Substitutions in a minibinder against a tetratricopeptide repeat protein

The target is a tetratricopeptide repeat protein from Streptomyces.

Target sequence: MPSTWSERSPAPESLAAMARLPRACGRYELSFALCDRADATDRVMWTALARAATWRVMGDLDQAAAAFEDALRLDPANWSLYLDLADVRAEQGDFATAVGLVERGLAHAPHEVSLRAAGAAYRTRLSGSSDDLRALIVLAPELANITYRKLLIDYACAGTGLPRGLVAKARRIREN

Starting binder sequence: MSEEIEELREVLDEESFDEFMEFMEYIDKSDLDDDSEVDLLIKFYDRLSENGVGFKFLMSLAGYDHPSPSYFDEFLERFE

The two are predicted to dock like this:
Amino acid sequence: MPSTWSERSPAPESLAAMARLPRACGRYELSFALCDRADATDRVMWTALARAATWRVMGDLDQAAAAFEDALRLDPANWSLYLDLADVRAEQGDFATAVGLVERGLAHAPHEVSLRAAGAAYRTRLSGSSDDLRALIVLAPELANITYRKLLIDYACAGTGLPRGLVAKARRIREN
Amino acid sequence: MSEEIEELREVLDEESFDEFMEFMEYIDKSDLDDDSEVDLLIKFYDRLSENGVGFKFLMSLAGYDHPSPSYFDEFLERFE
């Protein structure tokens, strides 16, 4: 049961989770104020994740990346943080860094479909690898998140030097 | 903003969701400092927890953006 009394702060994880409420309503300063309250109690990965999420919604990708790096310092074996940070770097157009981050995540979770698909997509975008695009075509239908599947296919198809037939195949998978 | 609000609607029952939206409207019209607004949010969360919504609410609030079992399992262990 989370702490609810005025004389005790709730657990920092609870404050971090609550930061989603003002973020959803566009009250970003209030979202950060909850994170500040959580940090005053103890520094936990969940608070850095909450800050990163708020920066990301605001479109401040540099600050989002910095917050995900803070989260990684607190939980360096968490594969999904490497993916989160890779996705931010890809949004910034830095596909070389995004690939490196996915590879670091795969060291912790070598069979994770989301990491493997992101790696295939970002390598395709970075270097125009037909082999990676074929890998993405195989992996993308296994992704549970349809929006993310479409995003990765869009990144890959924006690569240069790819066979037109292979790109068309990827685009058909995007539409399903 | 609208997608996250709609997710809250699925987690909260209709009365709790309506209370949340009215609460945020009150906050927006107030001239409270950040610490006072945080205190009010904590009290609002406390009210939801008393109604038995707290665990599902915290799960939804964790911002589960990935199908990552480690986030989900670790979060559950902290709040069960």
């Amino acid at each position: 049961m989370p702490s609810t009394w005025s004389e005790r702060s709730p657990a920092p994880e609870s404050l971090a989770a609550m930061a989603r409420l003002p973020r959803a309503c566009g009250r970003y300063e209030l979202s950060f104020a909850l994170c500040d309250r959580a940090d005053a109690t103890d520094r936990v990965m969940w608070t850095a994740l909450a800050r990163a999420a708020t920066w990301r919604v605001m479109g401040d990708l540099d600050q989002a990346a910095a917050a995900f790096e803070d989260a990684l310092r607190l939980d360096p074996a968490n594969w999904s943080l490497y993916l989160d940070l890779a996705d931010v770097r890809a949004e910034q157009g830095d596909f070389a860094t995004a690939v490196g981050l996915v590879e670091r995540g795969l060291a912790h979770a070598p069979h994770e479909v989301s990491l493997r698909a992101a790696g295939a997509a970002y390598r395709t975008r970075l270097s125009g690898s037909s082999d990676d695009l074929r890998a993405l075509i195989v992996l993308a239908p296994e992704l549970a998140n349809i929006t993310y599947r479409k995003l990765l296919i869009d990144y890959a198809c924006a690569g240069t030097g790819l066979p037109r037939g292979l790109v068309a195949k990827a685009r058909r998978i995007r539409e399903n | 903003m609208s997608e996250e609000i709609e997710e809250l609607r699925e987690v909260l029952d209709e009365e709790s969701f309506d209370e949340f939206m009215e609460f945020m409207e009150y906050i927006d019209k107030s001239d409270l400092d950040d610490d006072s607004e945080v205190d009010l949010l904590i009290k609002f969360y406390d009210r939801l927890s008393e109604n038995g919504v707290g665990f599902k609410f915290l799960m939804s609030l964790a911002g589960y953006d990935h199908p990552s079992p480690s986030y989900f399992d670790e979060f559950l262990e902290r709040f069960e």

All structures and outcomes here come from computation, not from experiment.

Round 1. The starting binder is our first reference. Its Y45 rests on target M18, while its P69 has no steady contact. Do Y45->W and P69->H make a better binder? Prediction: yes, and this variant becomes the reference. W45 covers target M18 and L21, while H69 meets target W79 and hydrogen-bonds to S80. The broader aromatic ring, the new polar contact or both may be responsible.

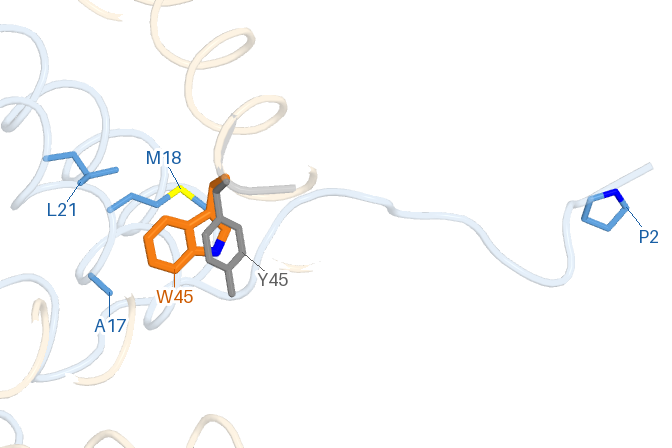
Y45->W beside target P2, A17, M18 and L21, with the old side chain gray, the new one orange and target residues blue. These views use one predicted model apiece and draw its polar contacts as dashes; the text goes by what most predictions agree on, which may be fewer bonds.

Round 2. Binder M24 lies against target C25 and R27, and binder S68 against target Y148. Are M24->Q and S68->M likely to hurt the interaction? Prediction: yes, severely. The variant cannot be placed reliably on the target, so its contacts are unknown. Replacing a nonpolar packing residue with a polar amide is one possible cause.

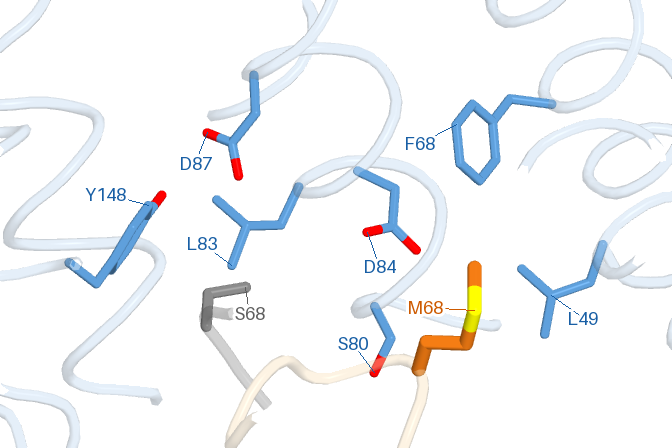
S68->M, with the variant laid onto the earlier pose, near target L49, F68, S80, L83, D84, D87 and Y148.

Round 3. Binder E4 touches target A24, and binder L61 touches target A17 and R20. With E4->D and L61->I, does the binder hold on as well as before? Prediction: yes, about as well, and the reference stays. D4 adds salt bridges to target R20 and R23, while I61 trades its packing for a backbone hydrogen bond to R20. Gains and losses may cancel.

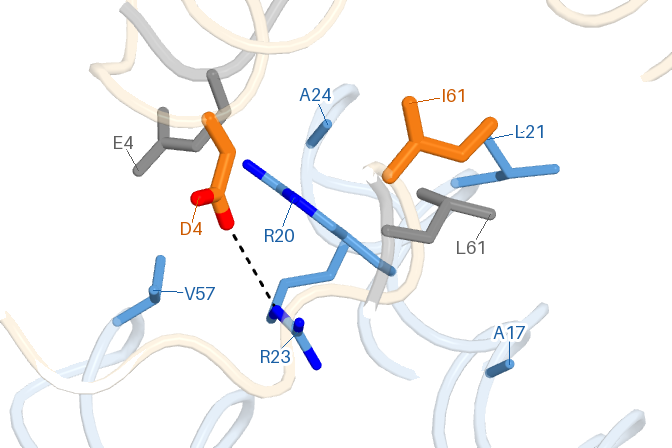
E4->D and L61->I with target A17, R20, L21, R23, A24 and V57.

Round 4. Binder F57 sits on target L21, while binder R78 touches target W46 and forms a salt bridge with E13. Do F57->I and R78->A strengthen the hold? Prediction: no, binding stays roughly where it was. I57 has no steady partner, and A78 only grazes target W46. The lost contacts seem dispensable here, though a new one between binder K43 and target W5 may compensate.

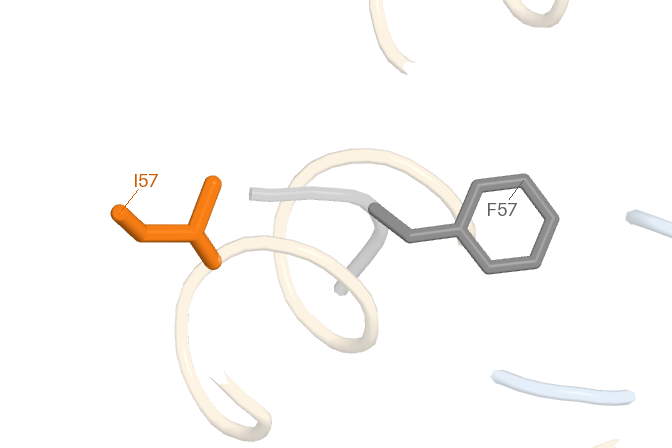
F57->I, with the old binder laid onto the new pose and no target residue near enough to draw.

Round 5. Binder L8, in the first helix, fits against target L21 and A24, while binder L58 brushes target A17. After L8->A and L58->E, does binding go down? Prediction: yes, it goes down. E58 hydrogen-bonds to target S14, but A8 loses both partners. Alanine is probably too short for this nonpolar patch, although the new charge at 58 could also cost something.

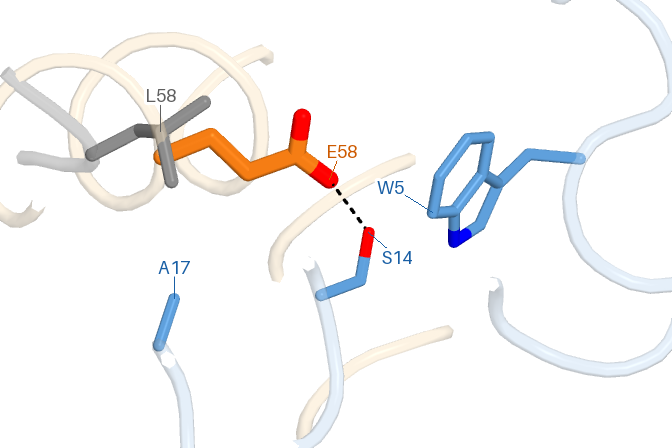
L58->E with target W5, S14 and A17.

Round 6. Binder L8 touches target L21 and A24, and binder F57 shares L21. Binder I42 covers target P10, L15 and M18, and binder S68 meets target Y148. How does affinity change with L8->K, I42->L, F57->Y and S68->A? Prediction: it falls. K8 and Y57 lose steady contact, L42 gives up target P10, and A68 makes only glancing contacts. Thinner nonpolar packing is a plausible cause.

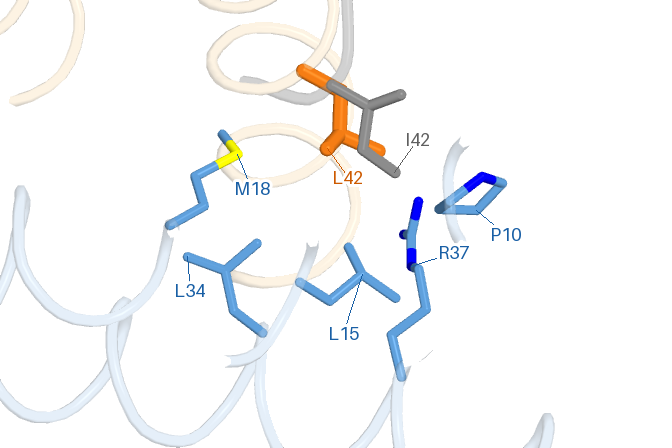
I42->L with target P10, L15, M18, L34 and R37.

Round 7. Binder I27 grazes target R27, and binder D34 grazes target L30 and A33. In the binder's loop, D65 has no steady partner and H66 touches target L83 and D84. Do I27->L, D34->I, D65->S and H66->F give a better binder than the reference? Prediction: yes, and all four are carried forward. In a shifted pose, I34 lies against target E29 and L30, and F66 against target W46, while L27 and S65 touch only lightly. The two new hydrophobic contacts may explain the gain, but neither is tested alone.

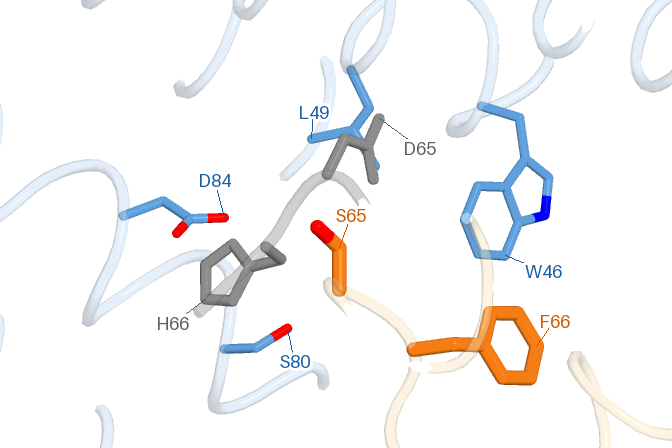
H66->F and D65->S, with the old binder laid onto the new pose, near target W46, L49, S80 and D84.

Round 8. Binder F57 still rests on target L21, and binder A62 has no steady contact. Are F57->V and A62->K likely to hurt? Prediction: no, the interaction probably stays the same, and so does the reference. The pose shifts, V57 keeps target L21, and K62 reaches target L49, hydrogen-bonds to S80 and forms a salt bridge with D84. Such polar pairings may only repay the cost of shedding water.

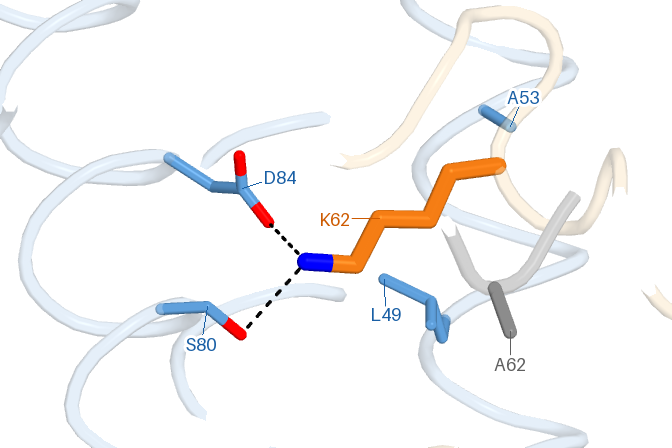
A62->K, with the old binder laid onto the new pose, near target L49, A53, S80 and D84.

Round 9. Binder L40 has no steady partner, while binder F79 touches target E13 and S14. With L40->Y and F79->Y, does the binder still hold on as well? Prediction: yes, about as well. Y40 remains unengaged, and Y79 only skims target S14. The lost packing is probably minor, or offset by small gains elsewhere.

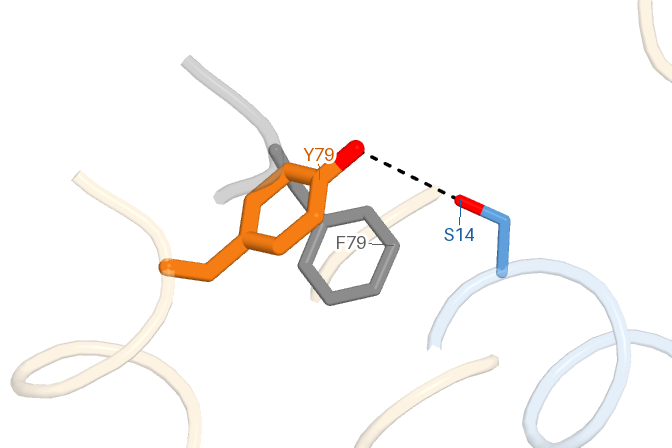
F79->Y near target S14, with the old binder laid onto the new pose.

Round 10. Binder L8 touches target R20, L21 and A24, and binder D35 grazes target R37. Binder K43 has no steady contact, and binder F66 rests on target W46. Do L8->F, D35->W, K43->W and F66->R strengthen binding? Prediction: no, it stays roughly level. F8 keeps the same partners, W35 covers target A33 and R37, W43 stays unengaged, and R66 leaves target W46. Packing gained at 35 may balance packing lost at 66.

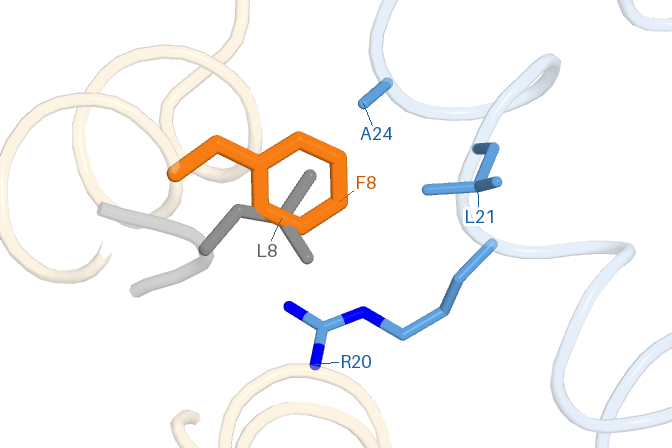
L8->F with target R20, L21 and A24.

Round 11. Neither E6 nor V11, in the binder's first helix, touches the target steadily. After E6->K and V11->M, does binding go down? Prediction: no, it goes up, and this variant becomes the reference. K6 still has no partner, but M11 lies along target R20. As the pose shifts, binder E4, I34 and W45 gain target V57, A33 and A17, respectively. Methionine's longer reach toward the arginine's hydrocarbon stem plausibly helps, though K6 may contribute indirectly.

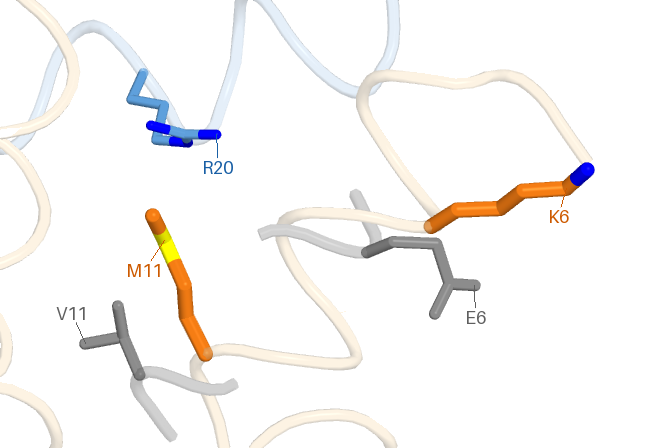
V11->M and E6->K with target R20.

Round 12. Binder E4 now touches target A24 and V57, and binder F57 spans target A17, R20 and L21. What happens to affinity with E4->V and F57->Q? Prediction: it falls. The pose moves, V4 keeps only target A24, Q57 disengages, and binder L8 loses target L21. Since losing contact at 57 is tolerated in round 4, the wider loosening may matter more than that loss alone.

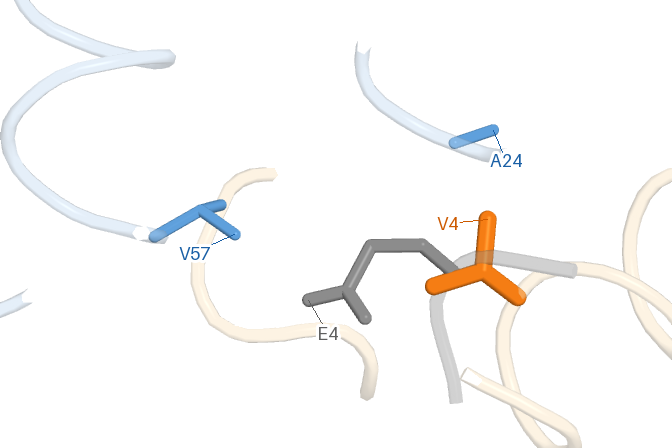
E4->V with target A24 and V57.

Round 13. In the binder's third helix, V38 touches target A33 and R37, L41 touches target P22, L30 and L34, and I42 touches target P10, L15 and M18. Binder F75 has no steady partner. Do V38->I, L41->Y, I42->W and F75->H make a better binder? Prediction: no, a far poorer one. Yet I38 adds target L34, Y41 hydrogen-bonds to the backbone of target M18, W42 spreads to target W5, S6 and S14, and H75 reaches target W46 and N78. These gains do not explain the drop; perhaps the extra bulk displaces a closely fitted helix, as the shifted pose suggests.

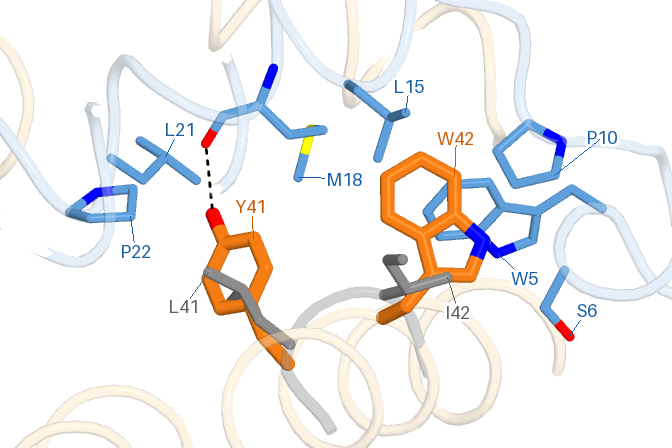
I42->W and L41->Y with target W5, S6, P10, L15, M18, L21 and P22.

Round 14. Binder L8 touches target L21, and binder D28 forms a salt bridge with target R27. In the binder's loop, Y64 grazes target S80 and P67 has no steady contact. Are L8->W, D28->E, Y64->R and P67->R likely to hurt? Prediction: yes, they likely do. The pose shifts and W8 covers target R20, L21 and A24, but E28 loses the salt bridge, R64 has no partner and R67 merely brushes target S80. The looser grip on target R27 is one suspect.

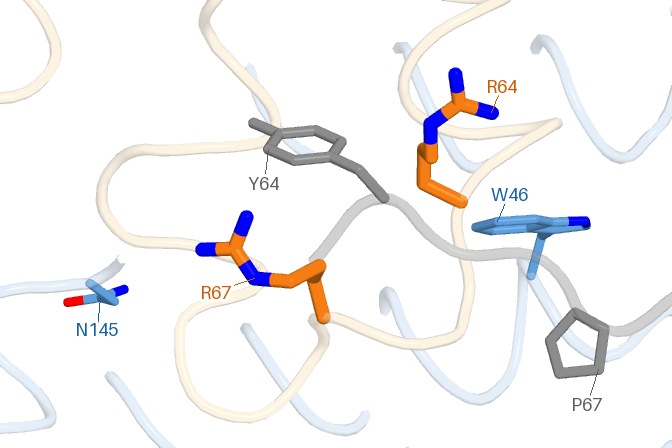
P67->R and Y64->R, with the old binder laid onto the new pose, near target W46 and N145.

Round 15. Binder I5 sits on target A24, and binder D28 pairs with target R27. With I5->Y and D28->E, does the binder hold on as well as before? Prediction: no, it holds on less well. The pose moves, and both new residues only graze those partners. Glutamate again fails to keep the salt bridge, suggesting that length matters as well as charge, though Y5 may share the blame.

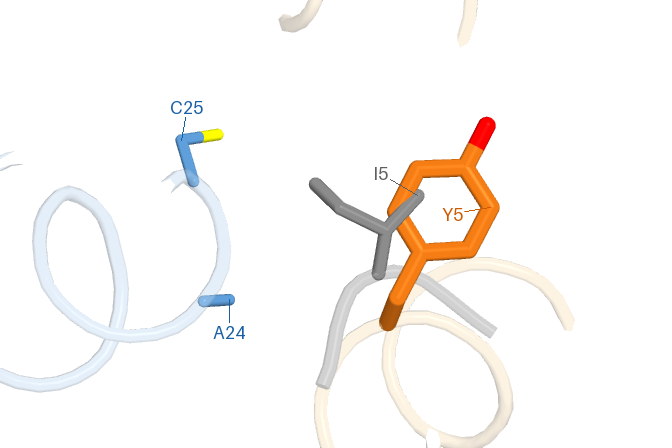
I5->Y with target A24 and C25.

Round 16. Binder D39 forms a salt bridge with target R37, and binder F75 has no steady contact. Do D39->T and F75->L strengthen the hold? Prediction: no, binding stays about where it was. T39 loses the bridge, while L75 settles against target E13 and W46. The two effects may cancel, or both may be small.

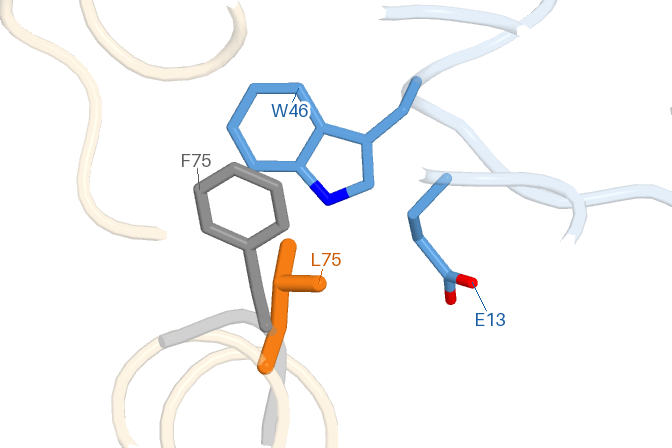
F75->L with target E13 and W46.

Round 17. Binder I5 touches target A24, and binder V38 touches target A33 and R37. Binder I42 covers target P10, L15 and M18, and binder W45 covers target A17, M18 and L21. After I5->V, V38->L, I42->Y and W45->M, does binding go down? Prediction: yes, sharply. In a shifted pose, V5 adds target C25, L38 adds target L30 and L34, and Y42 and M45 reach target W5, but M45 gives up target A17 and L21. Crowding at 38 and 42, with the tryptophan's broad face gone, may unseat the helix.

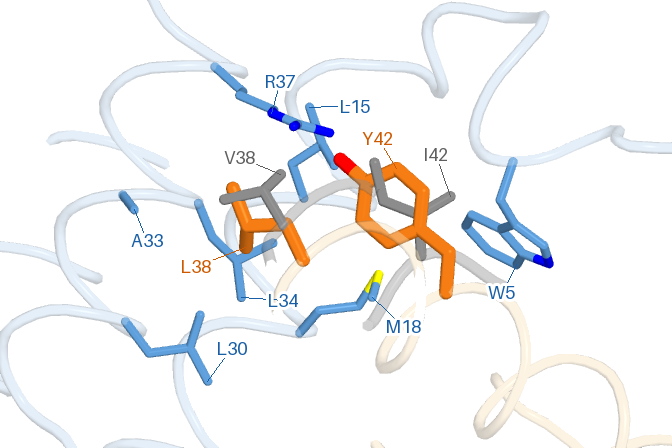
I42->Y and V38->L with target W5, L15, M18, L30, A33, L34 and R37.

Round 18. Binder D35 grazes target R37, and binder V38 lies against target A33 and R37. How does affinity respond to D35->E and V38->T? Prediction: it falls. E35 gains a salt bridge and a backbone hydrogen bond to target R37, while T38 exchanges target A33 for L34. The pose shifts, and binder F57 loses target A17 and R20. A hydroxyl in this largely nonpolar site may cost more than the bridge returns.

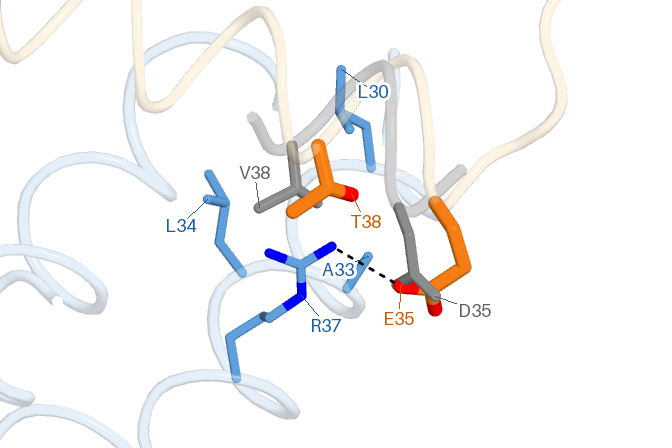
V38->T and D35->E with target L30, A33, L34 and R37.

The best design overall is the reference from round 11, predicted to bind far better than the start. It carries E6->K, V11->M, I27->L, D34->I, Y45->W, D65->S, H66->F and P69->H.

Final binder sequence: MSEEIKELREMLDEESFDEFMEFMEYLDKSDLDIDSEVDLLIKFWDRLSENGVGFKFLMSLAGYSFPSHSYFDEFLERFE

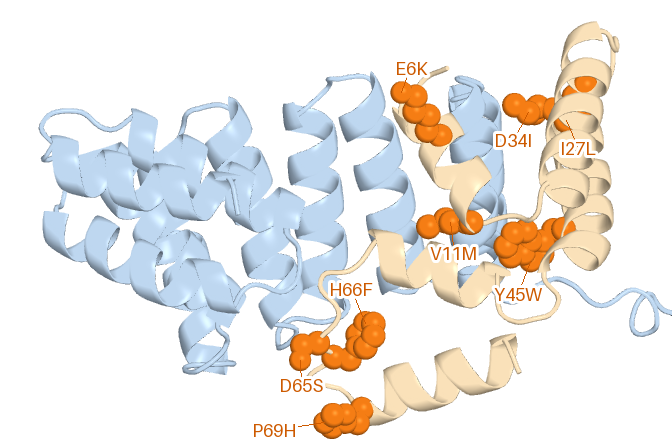
The final complex, with the target pale blue, the binder pale orange and side chains that differ from the start as orange spheres.

What, then, does this target want? The predictions favor a closely fitted hydrophobic face on the binder's third helix: aliphatic residues at 34, 38, 41 and 42 and tryptophan at 45, covering target L15, M18, L21, P22, L30, A33 and L34. Nonpolar binder residues I5, L8, M11, F20, M24 and F57 extend this cover around target R20, L21, A24 and C25, while binder L58, M59 and L61 gather on target W46. Acidic side chains meet the target's arginines: binder E7 pairs with target R20, binder D28 and E37 with target R27, and the apparently more expendable binder D39 with target R37.

Because substitutions always come in groups, the cautions are inferences. The predictions favor keeping V38, L41 and I42 over bulkier or more polar replacements, keeping aspartate at 28, and avoiding a tiny or charged residue at 8 or glutamine at 24 and 57. Extra contacts alone do not reliably improve predicted binding, and they seem to count for little when the central packing is disturbed.